Changing a nanobody against an AraC family regulator

The starting design is a nanobody (VHH) modelled against a largely helical surface of an AraC family transcriptional regulator from Eubacteriales.

Target sequence: MQKGACSNMDETFMKARAYLAQNYSDPELSLTDLCHYLGFSCSYFSTLFKQKTGLNYSHYITSLRLEQAARLLTDTDDTALSIGYQVGYSAPNYFSRAFKKFYGISPSRYREQNRVPTV

Starting nanobody: QVQLVESGGGLVQAGASLRLSCAASGSIDKDDYYVMGWYRQAPGKQRELVAAINTLFGPINYADSVKGRFTISRDRAKNMVYLQMNSLKPEDTAVYYCNFYDIEDGEDIESWGQGTQVTVSS

In silico complex, binder last:
Amino acid sequence: MQKGACSNMDETFMKARAYLAQNYSDPELSLTDLCHYLGFSCSYFSTLFKQKTGLNYSHYITSLRLEQAARLLTDTDDTALSIGYQVGYSAPNYFSRAFKKFYGISPSRYREQNRVPTV
Amino acid sequence: QVQLVESGGGLVQAGASLRLSCAASGSIDKDDYYVMGWYRQAPGKQRELVAAINTLFGPINYADSVKGRFTISRDRAKNMVYLQMNSLKPEDTAVYYCNFYDIEDGEDIESWGQGTQVTVSS
Repeated sequence: MQKGACSNMDETFMKARAYLAQNYSDPELSLTDLCHYLGFSCSYFSTLFKQKTGLNYSHYITSLRLEQAARLLTDTDDTALSIGYQVGYSAPNYFSRAFKKFYGISPSRYREQNRVPTV
Repeated sequence: QVQLVESGGGLVQAGASLRLSCAASGSIDKDDYYVMGWYRQAPGKQRELVAAINTLFGPINYADSVKGRFTISRDRAKNMVYLQMNSLKPEDTAVYYCNFYDIEDGEDIESWGQGTQVTVSS
């Protein structure tokens, strides 16, 4: 019988991912909120979170927000200002710079390069 | 301040390969991510992204025109970024620039290399 399958911990982490996927657009979302939702102390859970995801909380939430922003840039005509707010940034110029730091190009350049030209 | 030194450009025939290298030095935050990448500028055209890589985690971003032919990679210990360019076409002829971008204390930190010429003849 293989040791190492922990369905309770796997279930807890699945709940963590679902909570973050539903709440990432709240600019006030914090690790403390996640820990309270799951019933853990933050010192214990932050270590476990990094072990399970490979990312600290801050990096994880950043990737959720900016990956969704990239999808919105491709799929909608919403402004970068609107998209920044939709994905949880409270300051539009910080969103554009965070996006560039993550993807290497500005939101407007990303949209230009990833849109299919009208035929 | 981050300084970038490119190498690996040259003149090759269509269908050939080249590998570009970019060495970054200076004040680099080892505990966080930043982005490095390659842009190119052909005569009479605007500078365009070729590839960008988040140097700790996250995405690699390629221009559509190079997907499947070019591969960006990194060596984080050496602060090196590479662009492997396969199946080169005459339309890949350009000056290729290494780029570094980060945000530190609320300010943009951006550096460019001097560029290396890539010429692909038929």

Numbering is sequential along each chain, not by an antibody scheme. Every structure and outcome here comes from a prediction, and none is measured.

In CDR1, the binder's Asp32 and Tyr33 meet the target's His59 and Lys101. In CDR2, Phe57 and Pro59 lie against target Phe102. CDR3 faces the target's basic Arg97, Lys100 and Lys101, while framework Tyr39 and Leu49 reach target Gly104 and Ile105. Each candidate is made from, and compared with, the working design, the best so far.

1. Problem: Is E107D expected to be affinity-enhancing or affinity-reducing? Solution: Expected to be neither, so it is not adopted. Glutamate and the shorter aspartate at this CDR3 position carry the same charge, and both only graze target Arg97.

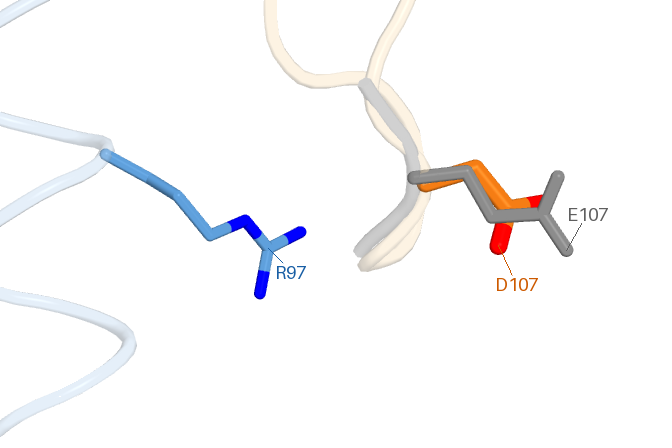
E107D beside target Arg97, with the old side chain gray, the new one orange and target residues blue. Dashes in these pictures mark polar contacts in a single prediction; the text follows the consensus of the predictions, so the two can differ.

2. Problem: Would T55V disrupt binding to the target? Solution: No, it is predicted to enhance binding and joins the working design. Neither side chain contacts the target steadily, so swapping a hydroxyl for a methyl may act by resettling CDR2. The binder's Ala52 now meets target Gly104, and its Asn54 rests on target Phe102 and hydrogen-bonds to that residue's backbone. The framework contacts of Tyr39 and Leu49 are lost.

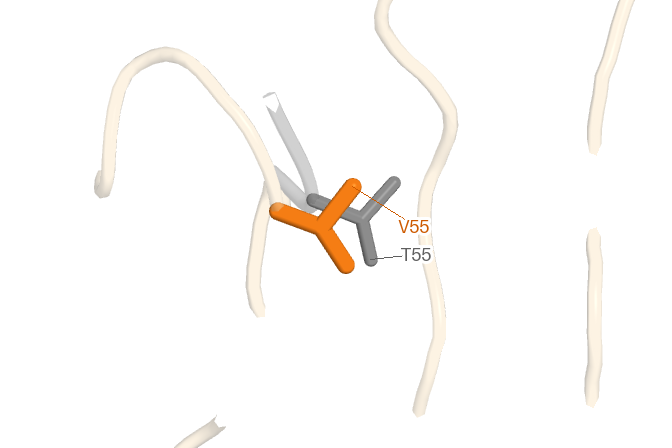
T55V, with no target residue near enough to draw.

3. Problem: Is Y33R worth making in the binder? Solution: Probably not; binding is predicted to fall steeply. The CDR1 tyrosine nestles against target His59, Lys101 and Phe102, whereas arginine leaves no reliable placement. Losing the ring and adding positive charge near a lysine may both contribute.

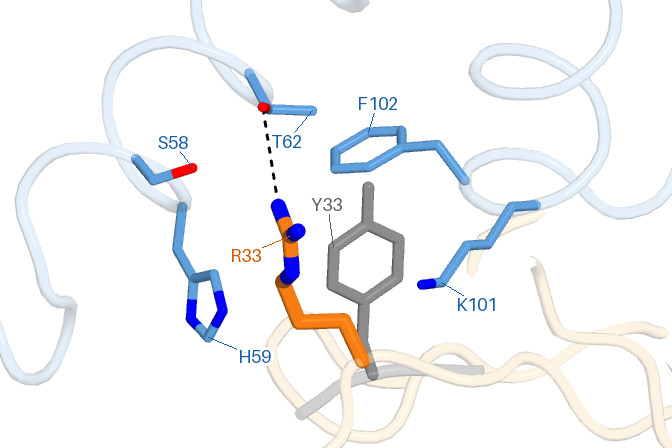
Y33R with target Ser58, His59, Thr62, Lys101 and Phe102.

4. Problem: Should D108E go into the affinity-maturation round? Solution: Optional; predicted binding seems unaffected, and Asp108 stays. The longer glutamate in CDR3 still leans on target Arg97 but loses the salt bridge, suggesting that this particular pairing is dispensable.

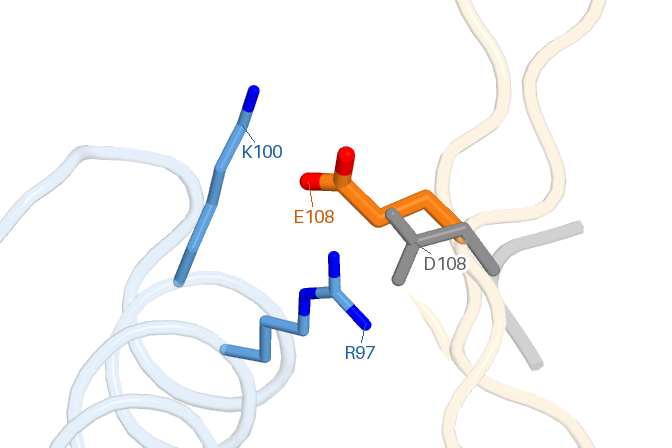
D108E with target Arg97 and Lys100.

5. Problem: Is binding gained or reduced with Y101P? Solution: Greatly reduced, by prediction, so Tyr101 stays. Its ring lies along target Lys100 and Lys101, whose long side chains suit aromatic packing. Proline removes that surface and constrains the CDR3 backbone, either of which could explain why the binder's position becomes uncertain.

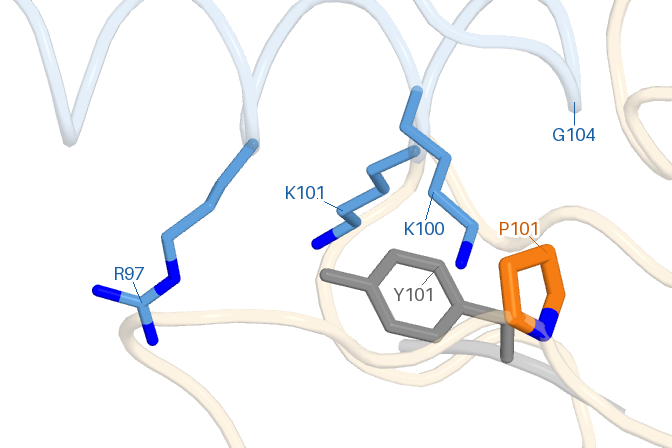
Y101P laid onto the earlier design's pose, with target Arg97, Lys100, Lys101 and Gly104.

6. Problem: Is binding to the target diminished in the F57N variant? Solution: Yes, predicted binding is sharply diminished, and the change is dropped. In CDR2, Phe57 covers target Leu55, His59, Ser63 and Phe102. Small, polar asparagine probably cannot fill this partly hydrophobic patch, and no dependable complex emerges.

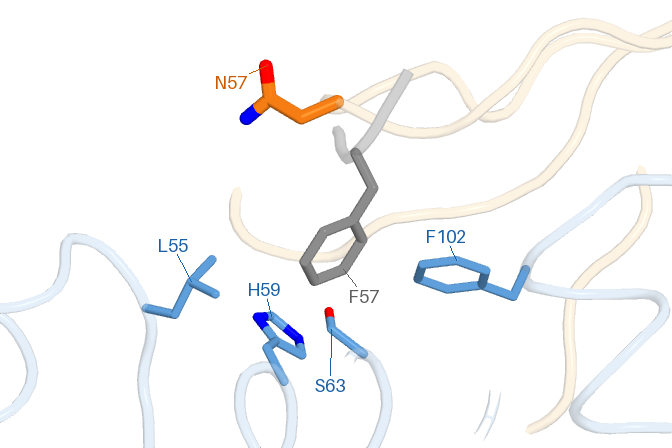
F57N with target Leu55, His59, Ser63 and Phe102.

7. Problem: Is Y34F expected to raise or lower affinity? Solution: Expected to do neither, leaving the working design as it is. Either ring at this CDR1 position just brushes target Lys101, so the hydroxyl appears to contribute little.

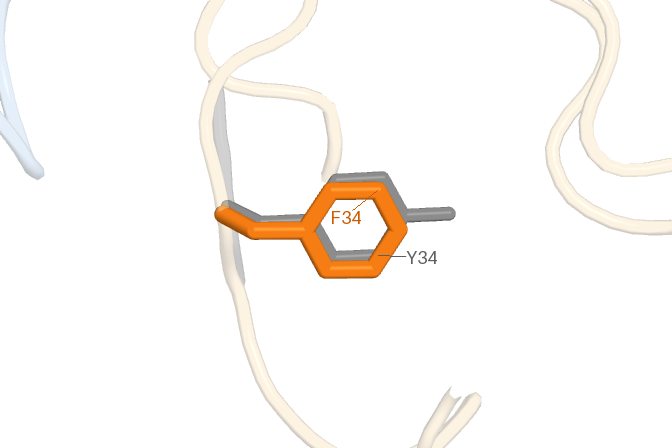
Y34F, with no target residue within drawing range.

8. Problem: Would Y33F/Y34S/D102Q/E110Q disrupt binding? Solution: Yes, severe disruption is predicted, and the set is discarded. The binder has no trustworthy placement. Glutamine lacks the charge behind Asp102's salt bridge to target Lys101, and phenylalanine removes the hydroxyl from the closely packed Tyr33. The binder's Tyr34 and Glu110 make only glancing contact beforehand. No single change can be blamed.

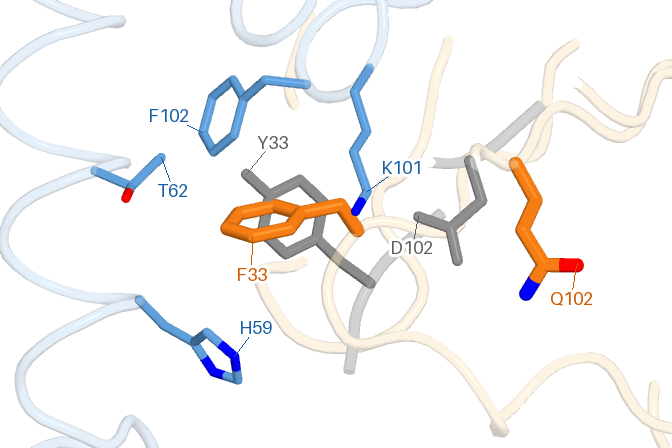
Y33F and D102Q with target His59, Thr62, Lys101 and Phe102.

9. Problem: Is D31I/N61L/Y101K/G106Y worth it? Solution: Probably not; a large fall in binding is predicted, so none is kept. The binder's Asp31 only skims target His59, but its Asn61 hydrogen-bonds to the backbone of target Tyr103, as a leucine side chain cannot. Lysine at 101 would face target lysines, and tyrosine could distort the loop where Gly106's backbone bonds to target Arg97. With the complex unresolved, these remain possibilities.

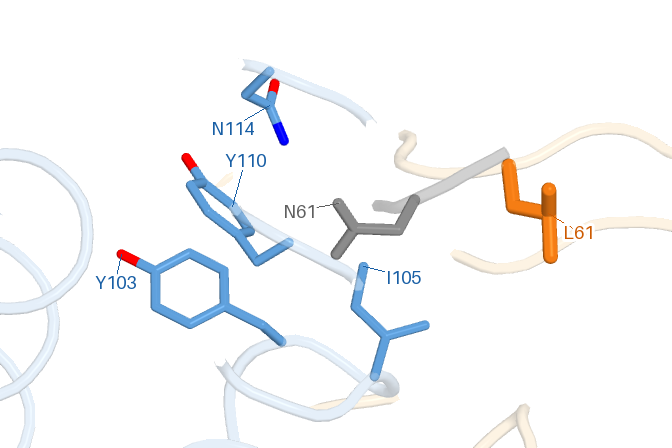
N61L with target Tyr103, Ile105, Tyr110 and Asn114.

10. Problem: Should L56P go into affinity maturation? Solution: No; it seems to undermine predicted binding badly. Leu56 hardly reaches target His59, and proline makes no lasting contact. However, the binder's Ala52 loses target Gly104 and its Phe57 loses target Phe102, suggesting that proline bends CDR2 out of register.

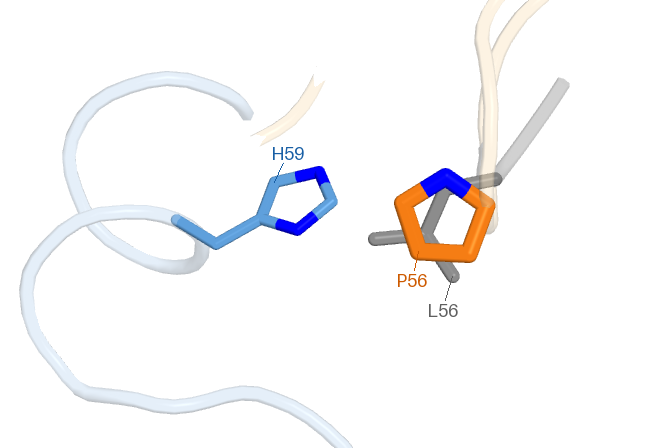
L56P beside target His59.

11. Problem: Is binding gained or reduced with V55W? Solution: Predicted to be reduced, so Val55 stays. Neither residue engages the target steadily, although framework Leu49 regains target Ile105. Since valine outperforms both threonine and tryptophan, CDR2 may prefer a compact, nonpolar side chain here.

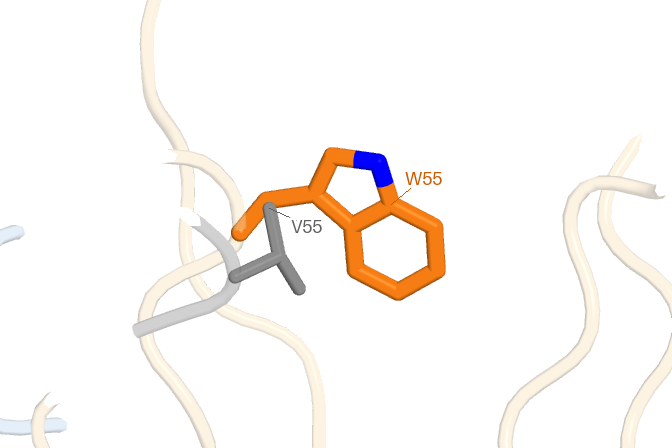
V55W, with no target residue close enough to show.

12. Problem: Is binding diminished in the D32Y/Y33G/Y101R/E107I variant? Solution: Yes, heavily diminished in the prediction, and nothing carries forward. The set removes Asp32's polar links to target His59 and Lys101, the Tyr33 and Tyr101 rings, and the peripheral Glu107 charge. It also brings arginine toward a basic surface. The binder cannot be placed reliably, and the individual effects cannot be separated.

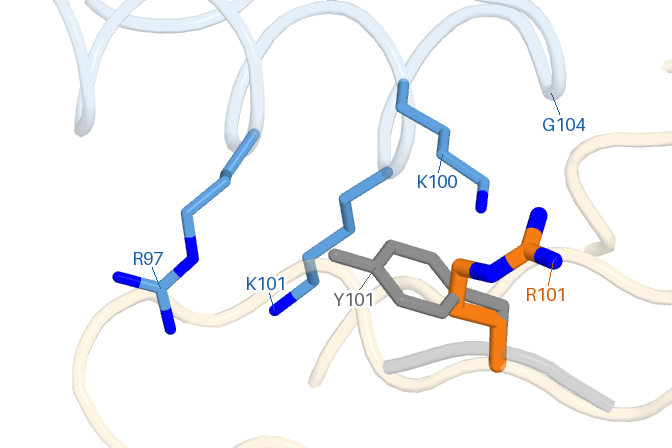
Y101R laid onto the earlier design's pose, with target Arg97, Lys100, Lys101 and Gly104.

13. Problem: Is D32M expected to be affinity-enhancing or affinity-reducing? Solution: Expected to be reducing, so Asp32 stays. This CDR1 aspartate hydrogen-bonds to target His59 and forms a salt bridge with target Lys101; uncharged methionine holds neither. A new salt bridge from binder Asp31 to target Lys50 apparently does not compensate.

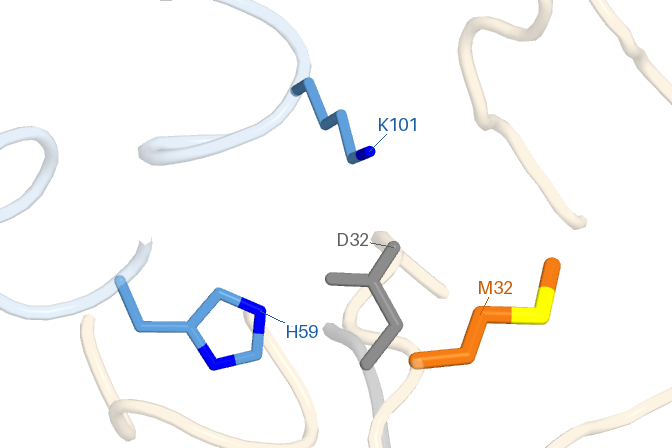
D32M with target His59 and Lys101.

14. Problem: Would P59S/N61K/D102Y/I103K disrupt binding? Solution: Yes, it is predicted to disrupt binding severely and is set aside. No convincing complex forms. In CDR2, the changes replace Pro59 against target Phe102 and Tyr103, and the hydrogen-bonding Asn61. In CDR3, they remove Asp102's salt bridge and put lysine beside target Arg97 and Lys101. Lost packing and charge repulsion are plausible causes, but neither is isolated.

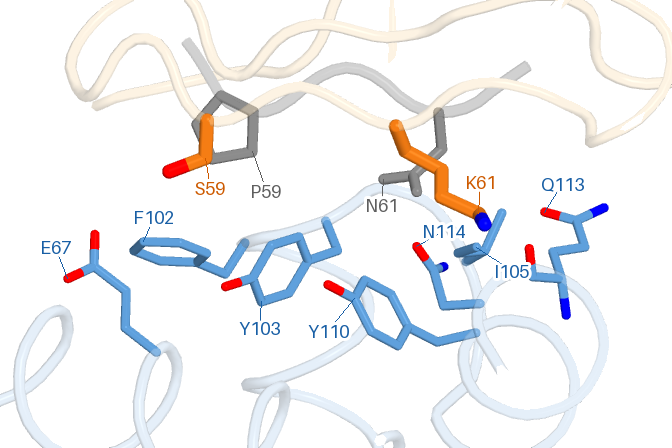
N61K and P59S with target Glu67, Phe102, Tyr103, Ile105, Tyr110, Gln113 and Asn114.

15. Problem: Is I103V worth making? Solution: Probably, yes. A gain in binding is predicted, and it enters the working design. Valine, one carbon smaller, sits against target Arg97 and Lys101 just as isoleucine does in CDR3. The contacts do not explain the gain.

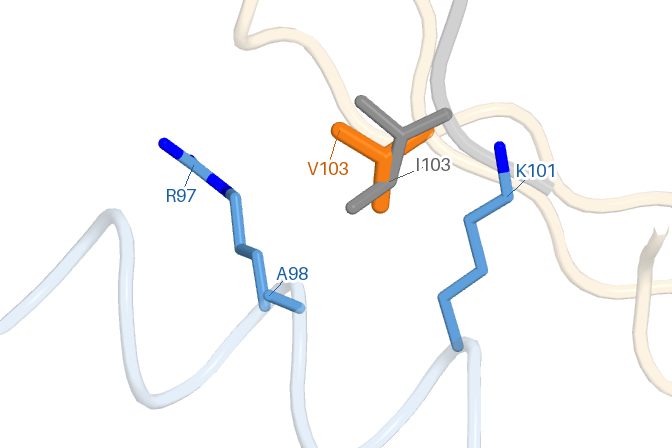
I103V with target Arg97, Ala98 and Lys101.

16. Problem: Should Y34F/P59I/D105G/I109V go into affinity maturation? Solution: Yes; it seems to boost predicted binding, and the whole set is kept. Ile59 takes over proline's hydrophobic contact with target Phe102 and Tyr103, while binder Phe34, Gly105 and Val109 have no steady target partner. Elsewhere, framework Leu49 meets target Arg109, and binder Glu107 gains a salt bridge to target Arg97. The credit belongs to the combination.

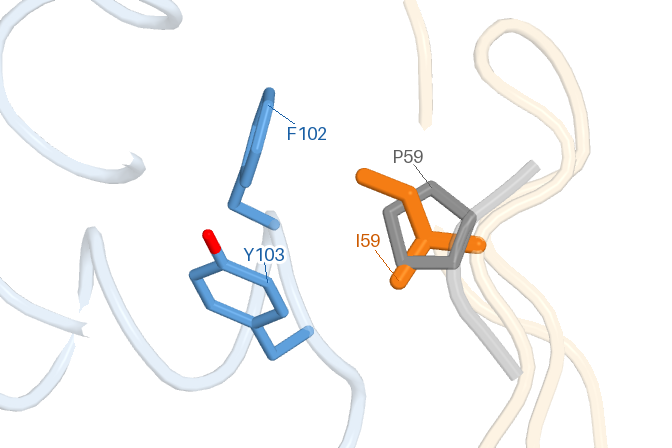
P59I with target Phe102 and Tyr103.

The best design overall carries Y34F/T55V/P59I/I103V/D105G/I109V. It is predicted to bind far better than the start, with a confidently modelled interface.

Final nanobody: QVQLVESGGGLVQAGASLRLSCAASGSIDKDDYFVMGWYRQAPGKQRELVAAINVLFGIINYADSVKGRFTISRDRAKNMVYLQMNSLKPEDTAVYYCNFYDVEGGEDVESWGQGTQVTVSS

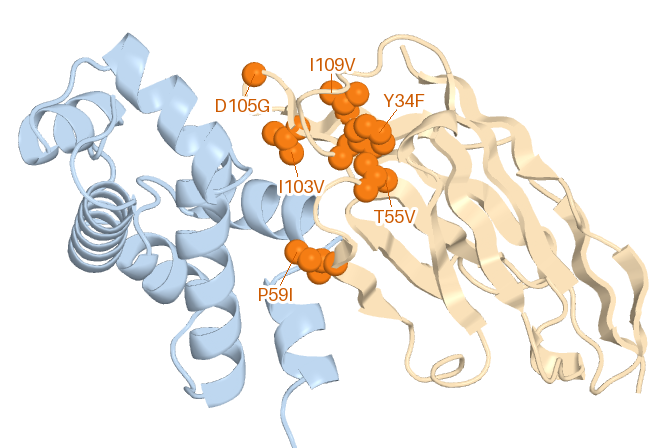
The final complex, with the target pale blue, the binder pale orange and side chains that differ from the start as orange spheres.

The predictions favor aromatic side chains at binder positions 33, 57 and 101, covering the target's His59, Phe102 and neighboring lysines. They favor an acid at binder position 32, facing target His59 and Lys101. Binder Asp102, Glu107 and Asp108 also complement the basic patch, though their individual importance is less clear.

In CDR2, the favored design has compact, nonpolar Val55, hydrophobic Ile59 against the target's aromatic rings, and Asn54 and Asn61 bonding to its backbone. In CDR3, valine is preferred to isoleucine at 103.

The predictions argue against Arg33, Asn57 or Pro101 in place of the binder's rings, and against Met32, Trp55 and Pro56. Added positive charge near the target's basic patch also looks unfavorable, although it always comes with other losses.